# Side-chain changes in a minibinder for a halobacterial NTF2 family protein

Target, a nuclear transport factor 2 family protein from Halobacteria: MPEISIEENCGNSPRKQFLSDFCVAFCERNEEAILSMLTDDVRLAIIGEKTLEGRQSVVDSIDLFVEGVSEITVENIITHGDTAAVNGVINDDSGDTHAFCEIFTFEGHTKDANIKSIDSFVIEMV

Starting binder, 65 residues: SREERLERAREKARILRRLERELLRENPGNAEEIKRIFREMDIIVYAYLVRNGDERFKKKLEKAL

Computed backbone of the complex, before any changes:
Amino acid sequence: MPEISIEENCGNSPRKQFLSDFCVAFCERNEEAILSMLTDDVRLAIIGEKTLEGRQSVVDSIDLFVEGVSEITVENIITHGDTAAVNGVINDDSGDTHAFCEIFTFEGHTKDANIKSIDSFVIEMV
Amino acid sequence: SREERLERAREKARILRRLERELLRENPGNAEEIKRIFREMDIIVYAYLVRNGDERFKKKLEKAL
């Protein structure tokens, strides 16, 4: 289970806290929490790899994100309207580092809206 | 297909540009920090696009680095 670090400013609004909780839920493999945060028809694209459709597919694929990972650092969470972006760093068990950027859309503008889409970009750092 | 993946990535690059513009408009006193954050995100998306053959993003990537 990866250790997760979330930078100080990532929880200063309800929507930012929601996304912070989402990242934590993945690291904890908390399937019930993840299911409660996604729409039924969510689409999660791991850009260049695969696309997961439906919230059960996302939960079934948690290992794609957390297996072999020692630490995830969430550096920034940006929210506006029904859209958000999160970036950070992933350190794996072999000592390699990756930078990530995930772009979220929500099913509406309310603070209770669930995630409708996620696009995840990951690149290896030197 | 590769073109579908590239177009999806281009769409996300445009979304990041929209988010940055909206945040800069609403938070002019924090412009330097907002630009720094979006530069970090842009590097990731632009690097993906360049590595997958969209050379139009090479200059944008170099500028962000």
């Amino acid at each position: 289970m990866p250790e997760i670090s979330i930078e100080e400013n990532c929880g200063n609004s309800p929507r930012k806290q929601f996304l912070s909780d989402f990242c934590v839920a993945f690291c904890e493999r908390n399937e019930e929490a993840i299911l409660s945060m996604l729409t039924d028809d969510v689409r999660l694209a791991i850009i260049g790899e695969k696309t997961l459709e439906g919230r059960q597919s996302v939960v079934d694929s948690i290992d794609l994100f957390v297996e072999g990972v020692s630490e995830i650092t969430v550096e920034n969470i940006i929210t506006h309207g029904d859209t958000a972006a999160v970036n950070g760093v992933i350190n794996d068990d072999s000592g390699d580092t990756h930078a990530f950027c995930e772009i979220f859309t929500f099913e509406g503008h309310t603070k209770d809206a669930n995630i409708k889409s996620i696009d995840s970009f990951v690149i290896e750092m030197v | 297909s590769r073109e579908e993946r590239l177009e999806r990535a281009r769409e996300k690059a445009r979304i990041l540009r929209r988010l940055e513009r909206e945040l800069l408009r609403e938070n002019p006193g924090n412009a330097e920090e907002i630009k720094r954050i979006f530069r970090e995100m842009d590097i990731i998306v632009y690097a993906y696009l360049v590595r997958n053959g969209d050379e139009r993003f090479k200059k944008k990537l170099e500028k962000a680095l």

The site consisted mainly of target strands, with a loop at Ile47 and Gly48. Two binder helices lay across the target's Ile78, Ala85, Cys101, Ile103, Phe121 and Ile123, near polar groups including Arg43, Asn76, His80 and Asp119. All structures and binding outcomes here are predictions, with no affinity measurements behind them. Each candidate was made from the incumbent, the best design up to that point, and compared with it.

## The central strands and His80

Met41→Ile changed a helix 2 residue that lay against target Ala85, Val86, Asn87 and Cys101. Under this change, predicted binding was worse. Isoleucine kept only Asn87 and Cys101, and helix 1 lost hydrogen bonds to target His80 and Thr83. A branched side chain probably could not follow the sheet as far as flexible methionine.

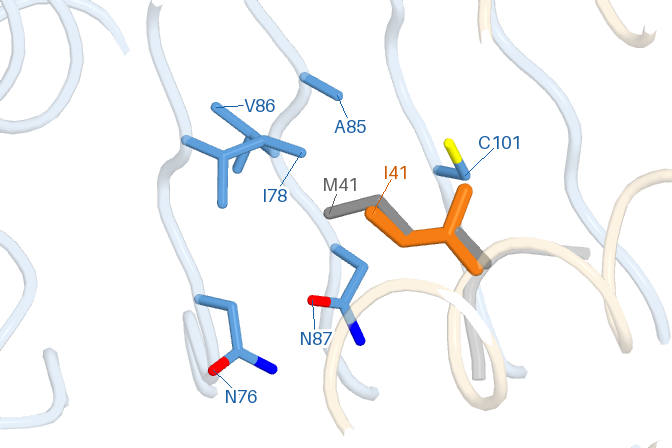
Met41→Ile near target Ala85, Val86, Asn87 and Cys101, with the old side chain gray, the new one orange and target residues blue. In every panel, a dashed line is a polar contact in that particular model; the description keeps to bonds found in a majority of the models.

Glu22→Arg replaced a helix 1 residue that rested on target His80 and hydrogen-bonded to it. The modelled complex was likely far looser than the incumbent's. No reliable binding arrangement emerged, so the cause was uncertain, although a long cation may suit the histidine less well than a carboxylate.

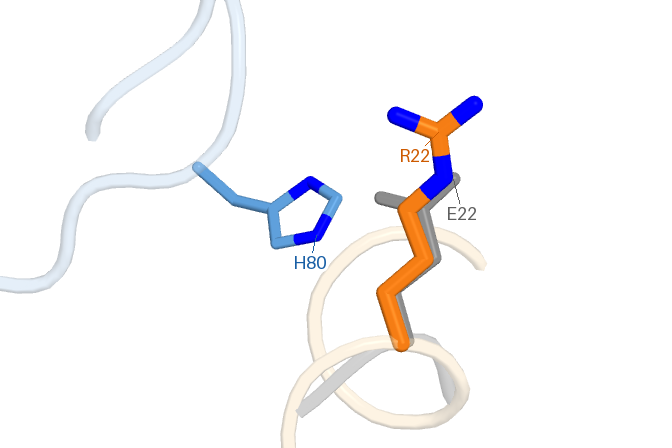
Glu22→Arg beside target His80, with the variant laid onto the earlier design's pose.

## Charged groups around the sheet

In Arg8→Glu + Arg51→Phe, the first arginine had touched target Ile47 near the like-charged Arg43, and the second had touched target Ile123. Carrying both changes, the binder was predicted to attach more firmly, and it became the incumbent. Glu8 formed a salt bridge with Arg43, while Phe51 found no consistent partner. Relief of charge repulsion was plausible, but neither change was tested alone.

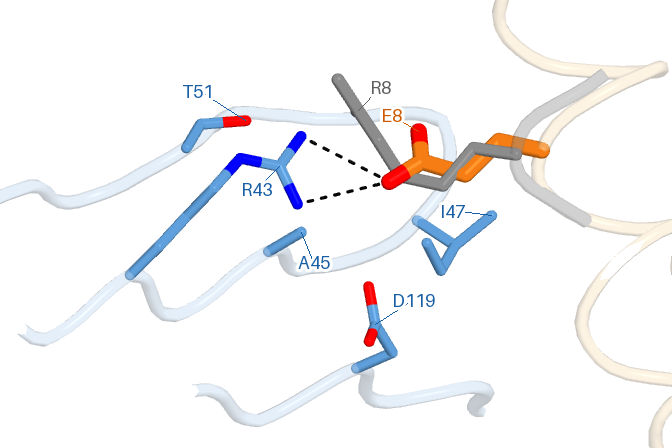
Arg8→Glu near target Arg43, Ile47 and Asp119.

Glu8→Asp shortened the side chain that paired with target Arg43. When it was introduced, the computed complex was weaker. Aspartate made no lasting target contact, suggesting that the same charge was of little use without the reach.

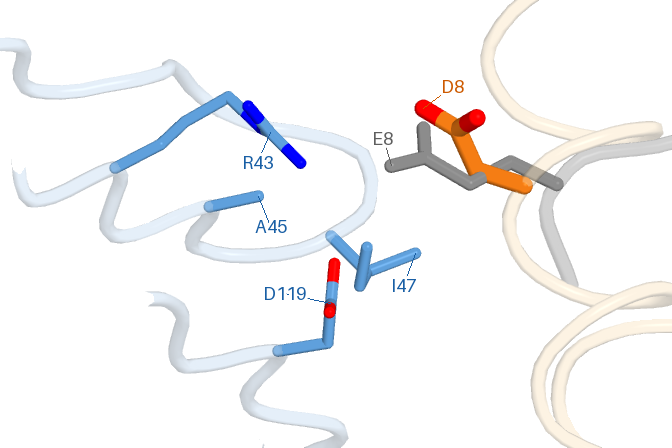
Glu8→Asp near target Arg43 and Asp119.

Glu40→Leu removed a helix 2 carboxylate that hydrogen-bonded to target Asn76 and sat near the like-charged Glu75. With leucine there, the complex was expected to be much less stable. The new side chain only grazed target Asn76 and Asn87. This polar patch apparently offered a hydrocarbon little, even though the charge repulsion was gone.

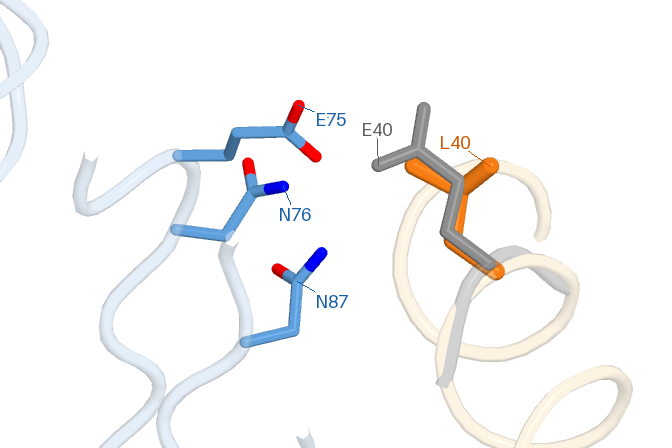
Glu40→Leu near target Glu75, Asn76 and Asn87.

Lys12→Leu altered a helix 1 residue that lay along target Ile103 and Phe121 and formed a salt bridge with Asp119. With this change, predicted binding weakened sharply, and the binder could not be placed with confidence. Lysine probably served two purposes, packing through its chain and pairing through its charged tip, and leucine could not supply the second.

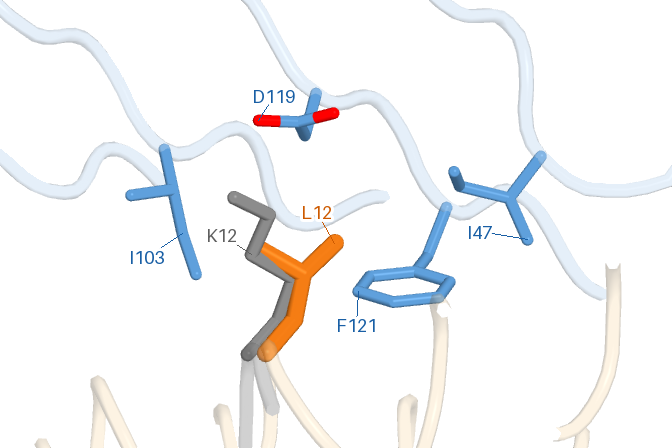
Lys12→Leu near target Ile103, Asp119 and Phe121.

## The Ile47–Gly48 loop and the flanking strands

Arg5→Trp + Tyr48→Leu changed an arginine touching target Gly48 and a tyrosine touching target Ile47 and Phe121. Under this pair, modelled binding was far better, and the candidate became the incumbent. Trp5 spread over target Gly48, Glu49 and Lys50, while Leu48 met Phe121 and Ile123. The broad indole may have covered the loop well, although this candidate alone could not separate the two changes.

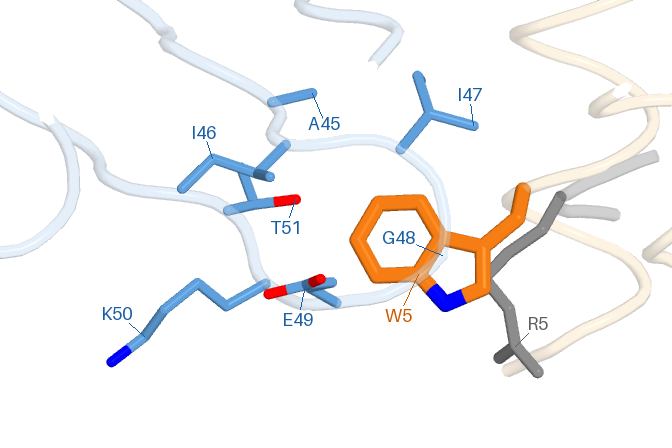
Arg5→Trp beside target Ile47, Gly48, Glu49 and Lys50.

Ile37→Tyr + Leu48→Gly replaced helix 2 residues that contacted target Asn76 and Ile78, and Phe121 and Ile123, respectively. The predicted complex was likely much looser than the incumbent's, and its geometry was unresolved. Tyrosine may have crowded the sheet, or glycine may have removed packing and destabilized the helix.

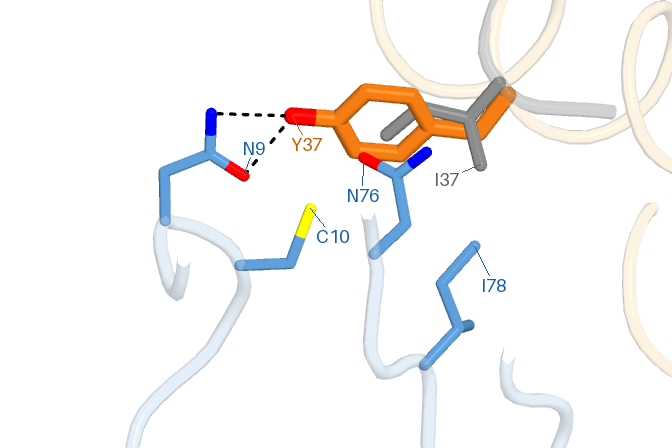
Ile37→Tyr near target Asn76 and Ile78.

Ile15→Val trimmed a helix 1 residue that only brushed target Thr83 and Ile103. Carrying it, the binder was expected to attach more firmly, and the change was kept. Valine's contacts were equally marginal. Elsewhere, binder Phe51 reached target Ile123 and binder Lys12 approached the like-charged Arg43, but these shifts did not clearly explain the gain.

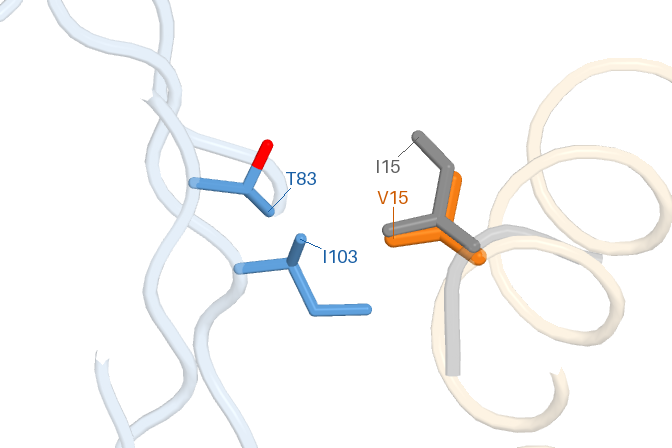
Ile15→Val near target Thr83 and Ile103.

Leu48→Tyr restored the original residue where leucine had contacted target Phe121 and Ile123. When it was introduced, the computed complex was tighter, giving a new incumbent. Tyr48 lay against target Ile47, Gly48 and Phe121, and binder Trp5 extended onto Ala45 and Ile47. The two rings probably enclosed the loop together. This reversal also pointed to Trp5 as the source of the earlier paired gain.

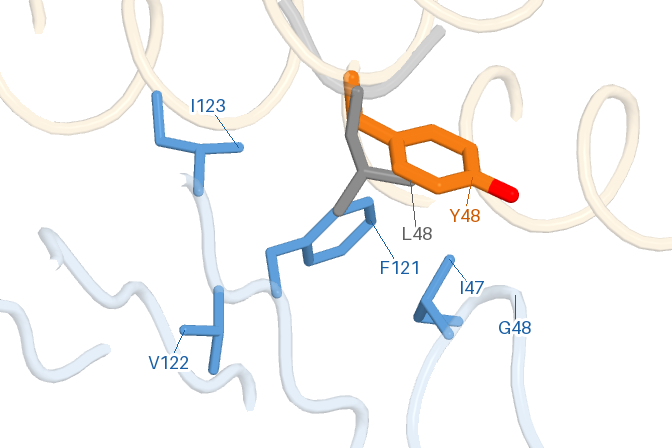
Leu48→Tyr near target Ile47, Gly48, Phe121 and Ile123.

Glu8→Arg reversed a charge that paired with target Arg43 but lay near target Asp119. With arginine restored, the complex was predicted to be about as stable as before, and Glu8 stayed. Arg8 paired with Asp119 while approaching Arg43, exchanging one attraction and one repulsion for their opposites. Length therefore seemed more important here than sign, which cast doubt on charge as the reason for the Arg8→Glu + Arg51→Phe gain.

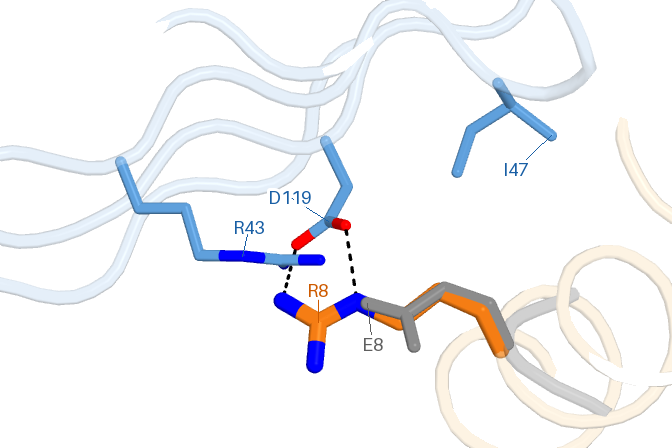
Glu8→Arg near target Arg43 and Asp119.

Ala47→Tyr enlarged a helix 2 residue touching target Ile123. With this change, modelled binding held roughly steady, and alanine was retained. Tyrosine reached no additional partner, so its extra bulk presumably found little to cover.

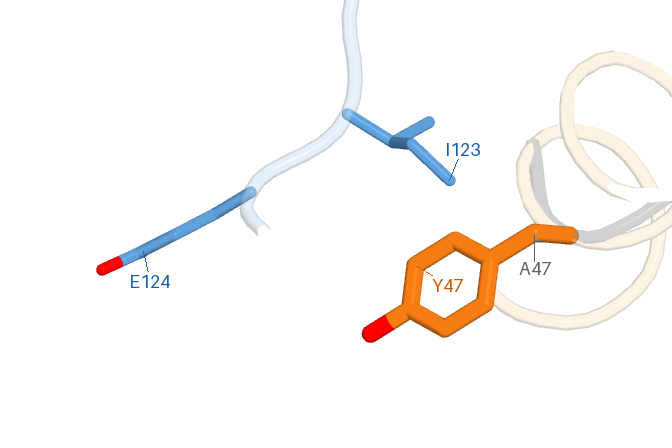
Ala47→Tyr near target Ile123 and Glu124.

Tyr48→Arg replaced the ring lying against target Ile47, Gly48 and Phe121. Under this change, predicted binding was worse. Like leucine, arginine contacted Phe121 and Ile123 but missed the loop, and binder Trp5 lost target Ala45. Both comparisons suggested that an aromatic ring fitted this position best.

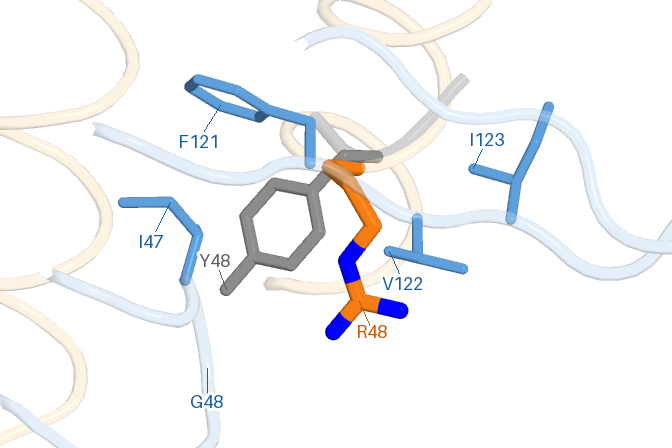
Tyr48→Arg near target Ile47, Gly48, Phe121 and Ile123.

## Helix packing across the sheet

Leu16→Val + Glu22→Leu changed helix 1 residues resting on target Ile103 and His80, respectively. The computed complex was likely far looser than the incumbent's. Both replacements kept those partners, but binder Trp5, Ile44 and Tyr48 lost contact with target Ala45, Phe121 and Gly48, respectively. The binder may have shifted on the sheet, and neither change could be singled out.

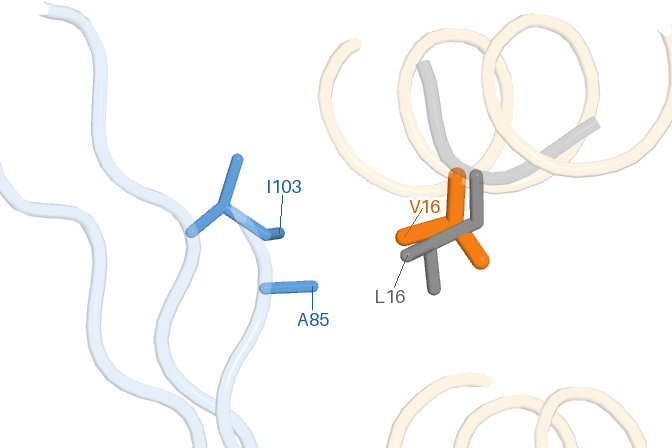
Leu16→Val near target Ala85 and Ile103.

Trp5→Arg + Met41→Gln removed the indole covering target Ala45 and Ile47 through Lys50, and the methionine spanning target Ala85 through Asn87 and Cys101. Carrying both, the binder was predicted to attach much less firmly. Arg5 touched only Gly48. Gln41 hydrogen-bonded to Asn87 but, like isoleucine before it, lost Ala85 and Val86. Reduced packing at either position could have been responsible.

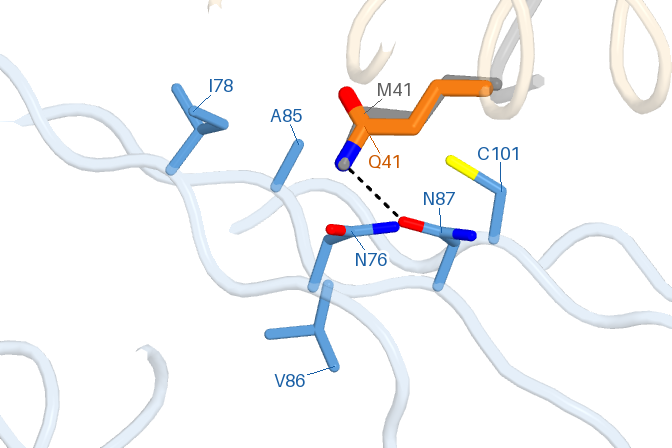
Met41→Gln near target Ala85, Val86, Asn87 and Cys101.

Phe38→Val + Ile44→Val shrank two helix 2 residues, one on target Ile78 and the other on Ala99 through Cys101, Phe121 and Ile123. When both were introduced, the modelled complex was essentially no different, and the incumbent stood. Val44 kept every partner, whereas Val38 hardly reached Ile78. Binder Ile37 also lost Ile78, but binder Leu19 gained it and target His80, perhaps compensating.

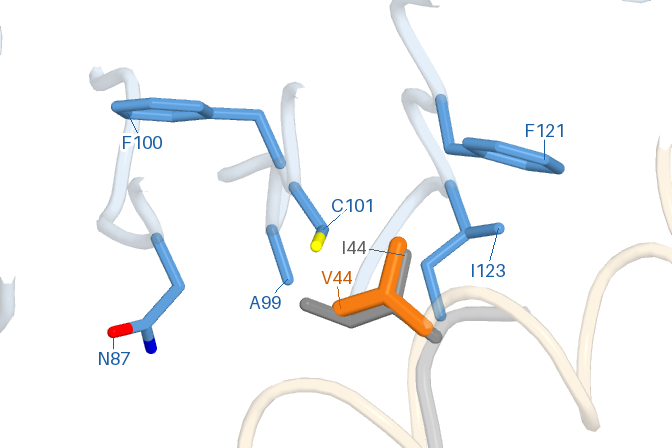
Ile44→Val near target Ala99, Phe100, Cys101, Phe121 and Ile123.

Glu40→Asp shortened the carboxylate that hydrogen-bonded to target Asn76 near Glu75. With aspartate there, the complex was expected to be about as stable as before, and Glu40 remained. Asp40 stayed near Glu75 but lost the hydrogen bond. That bond thus appeared dispensable, and leucine's poor result more likely reflected the loss of polar or acidic character.

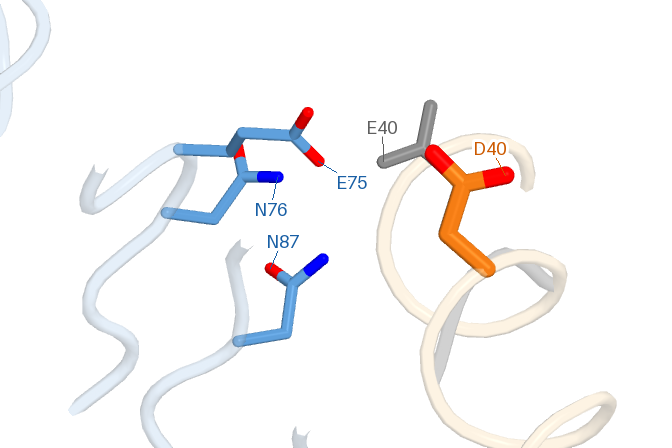
Glu40→Asp near target Glu75, Asn76 and Asn87.

## The resulting interface

The best design carried Arg5→Trp + Arg8→Glu + Ile15→Val + Arg51→Phe. It was predicted to bind far better than the starting binder, with a confidently modelled interface.

Final binder: SREEWLEEAREKARVLRRLERELLRENPGNAEEIKRIFREMDIIVYAYLVFNGDERFKKKLEKAL

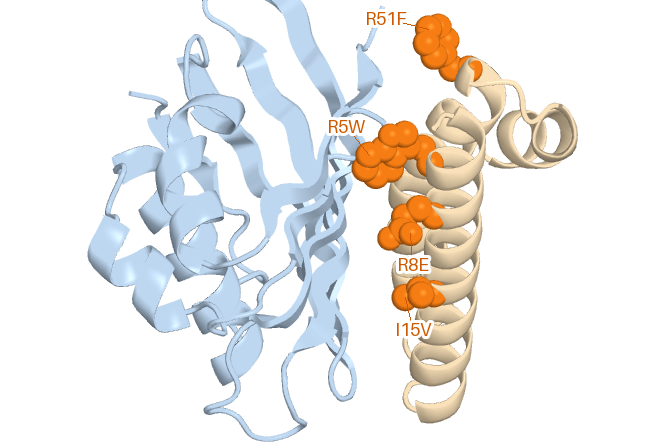
The whole final complex, with the target pale blue, the binder pale orange and the side chains that differ from the start as orange spheres.

The predictions favored aromatic residues, Trp5 and Tyr48, around the target's Ile47–Gly48 loop. On the sheet they favored flexible, hydrophobic Met41 over target Ala85 and Cys101, and an aliphatic residue at binder position 44 near target Phe121 and Ile123. The preferred charged residues were Lys12 against target Asp119, Glu22 beside target His80, either acid at position 40, and a long side chain of either sign at position 8. Valine was favored over isoleucine at position 15 for unclear reasons, and added bulk at position 47 brought no benefit.

The predictions argued against leucine at binder positions 12 and 40, arginine at 22, aspartate at 8, isoleucine at 41, and leucine or arginine in place of Tyr48. Tyr37 with Gly48, Val16 with Leu22, and Arg5 with Gln41 were strongly disfavored, but were judged only as pairs.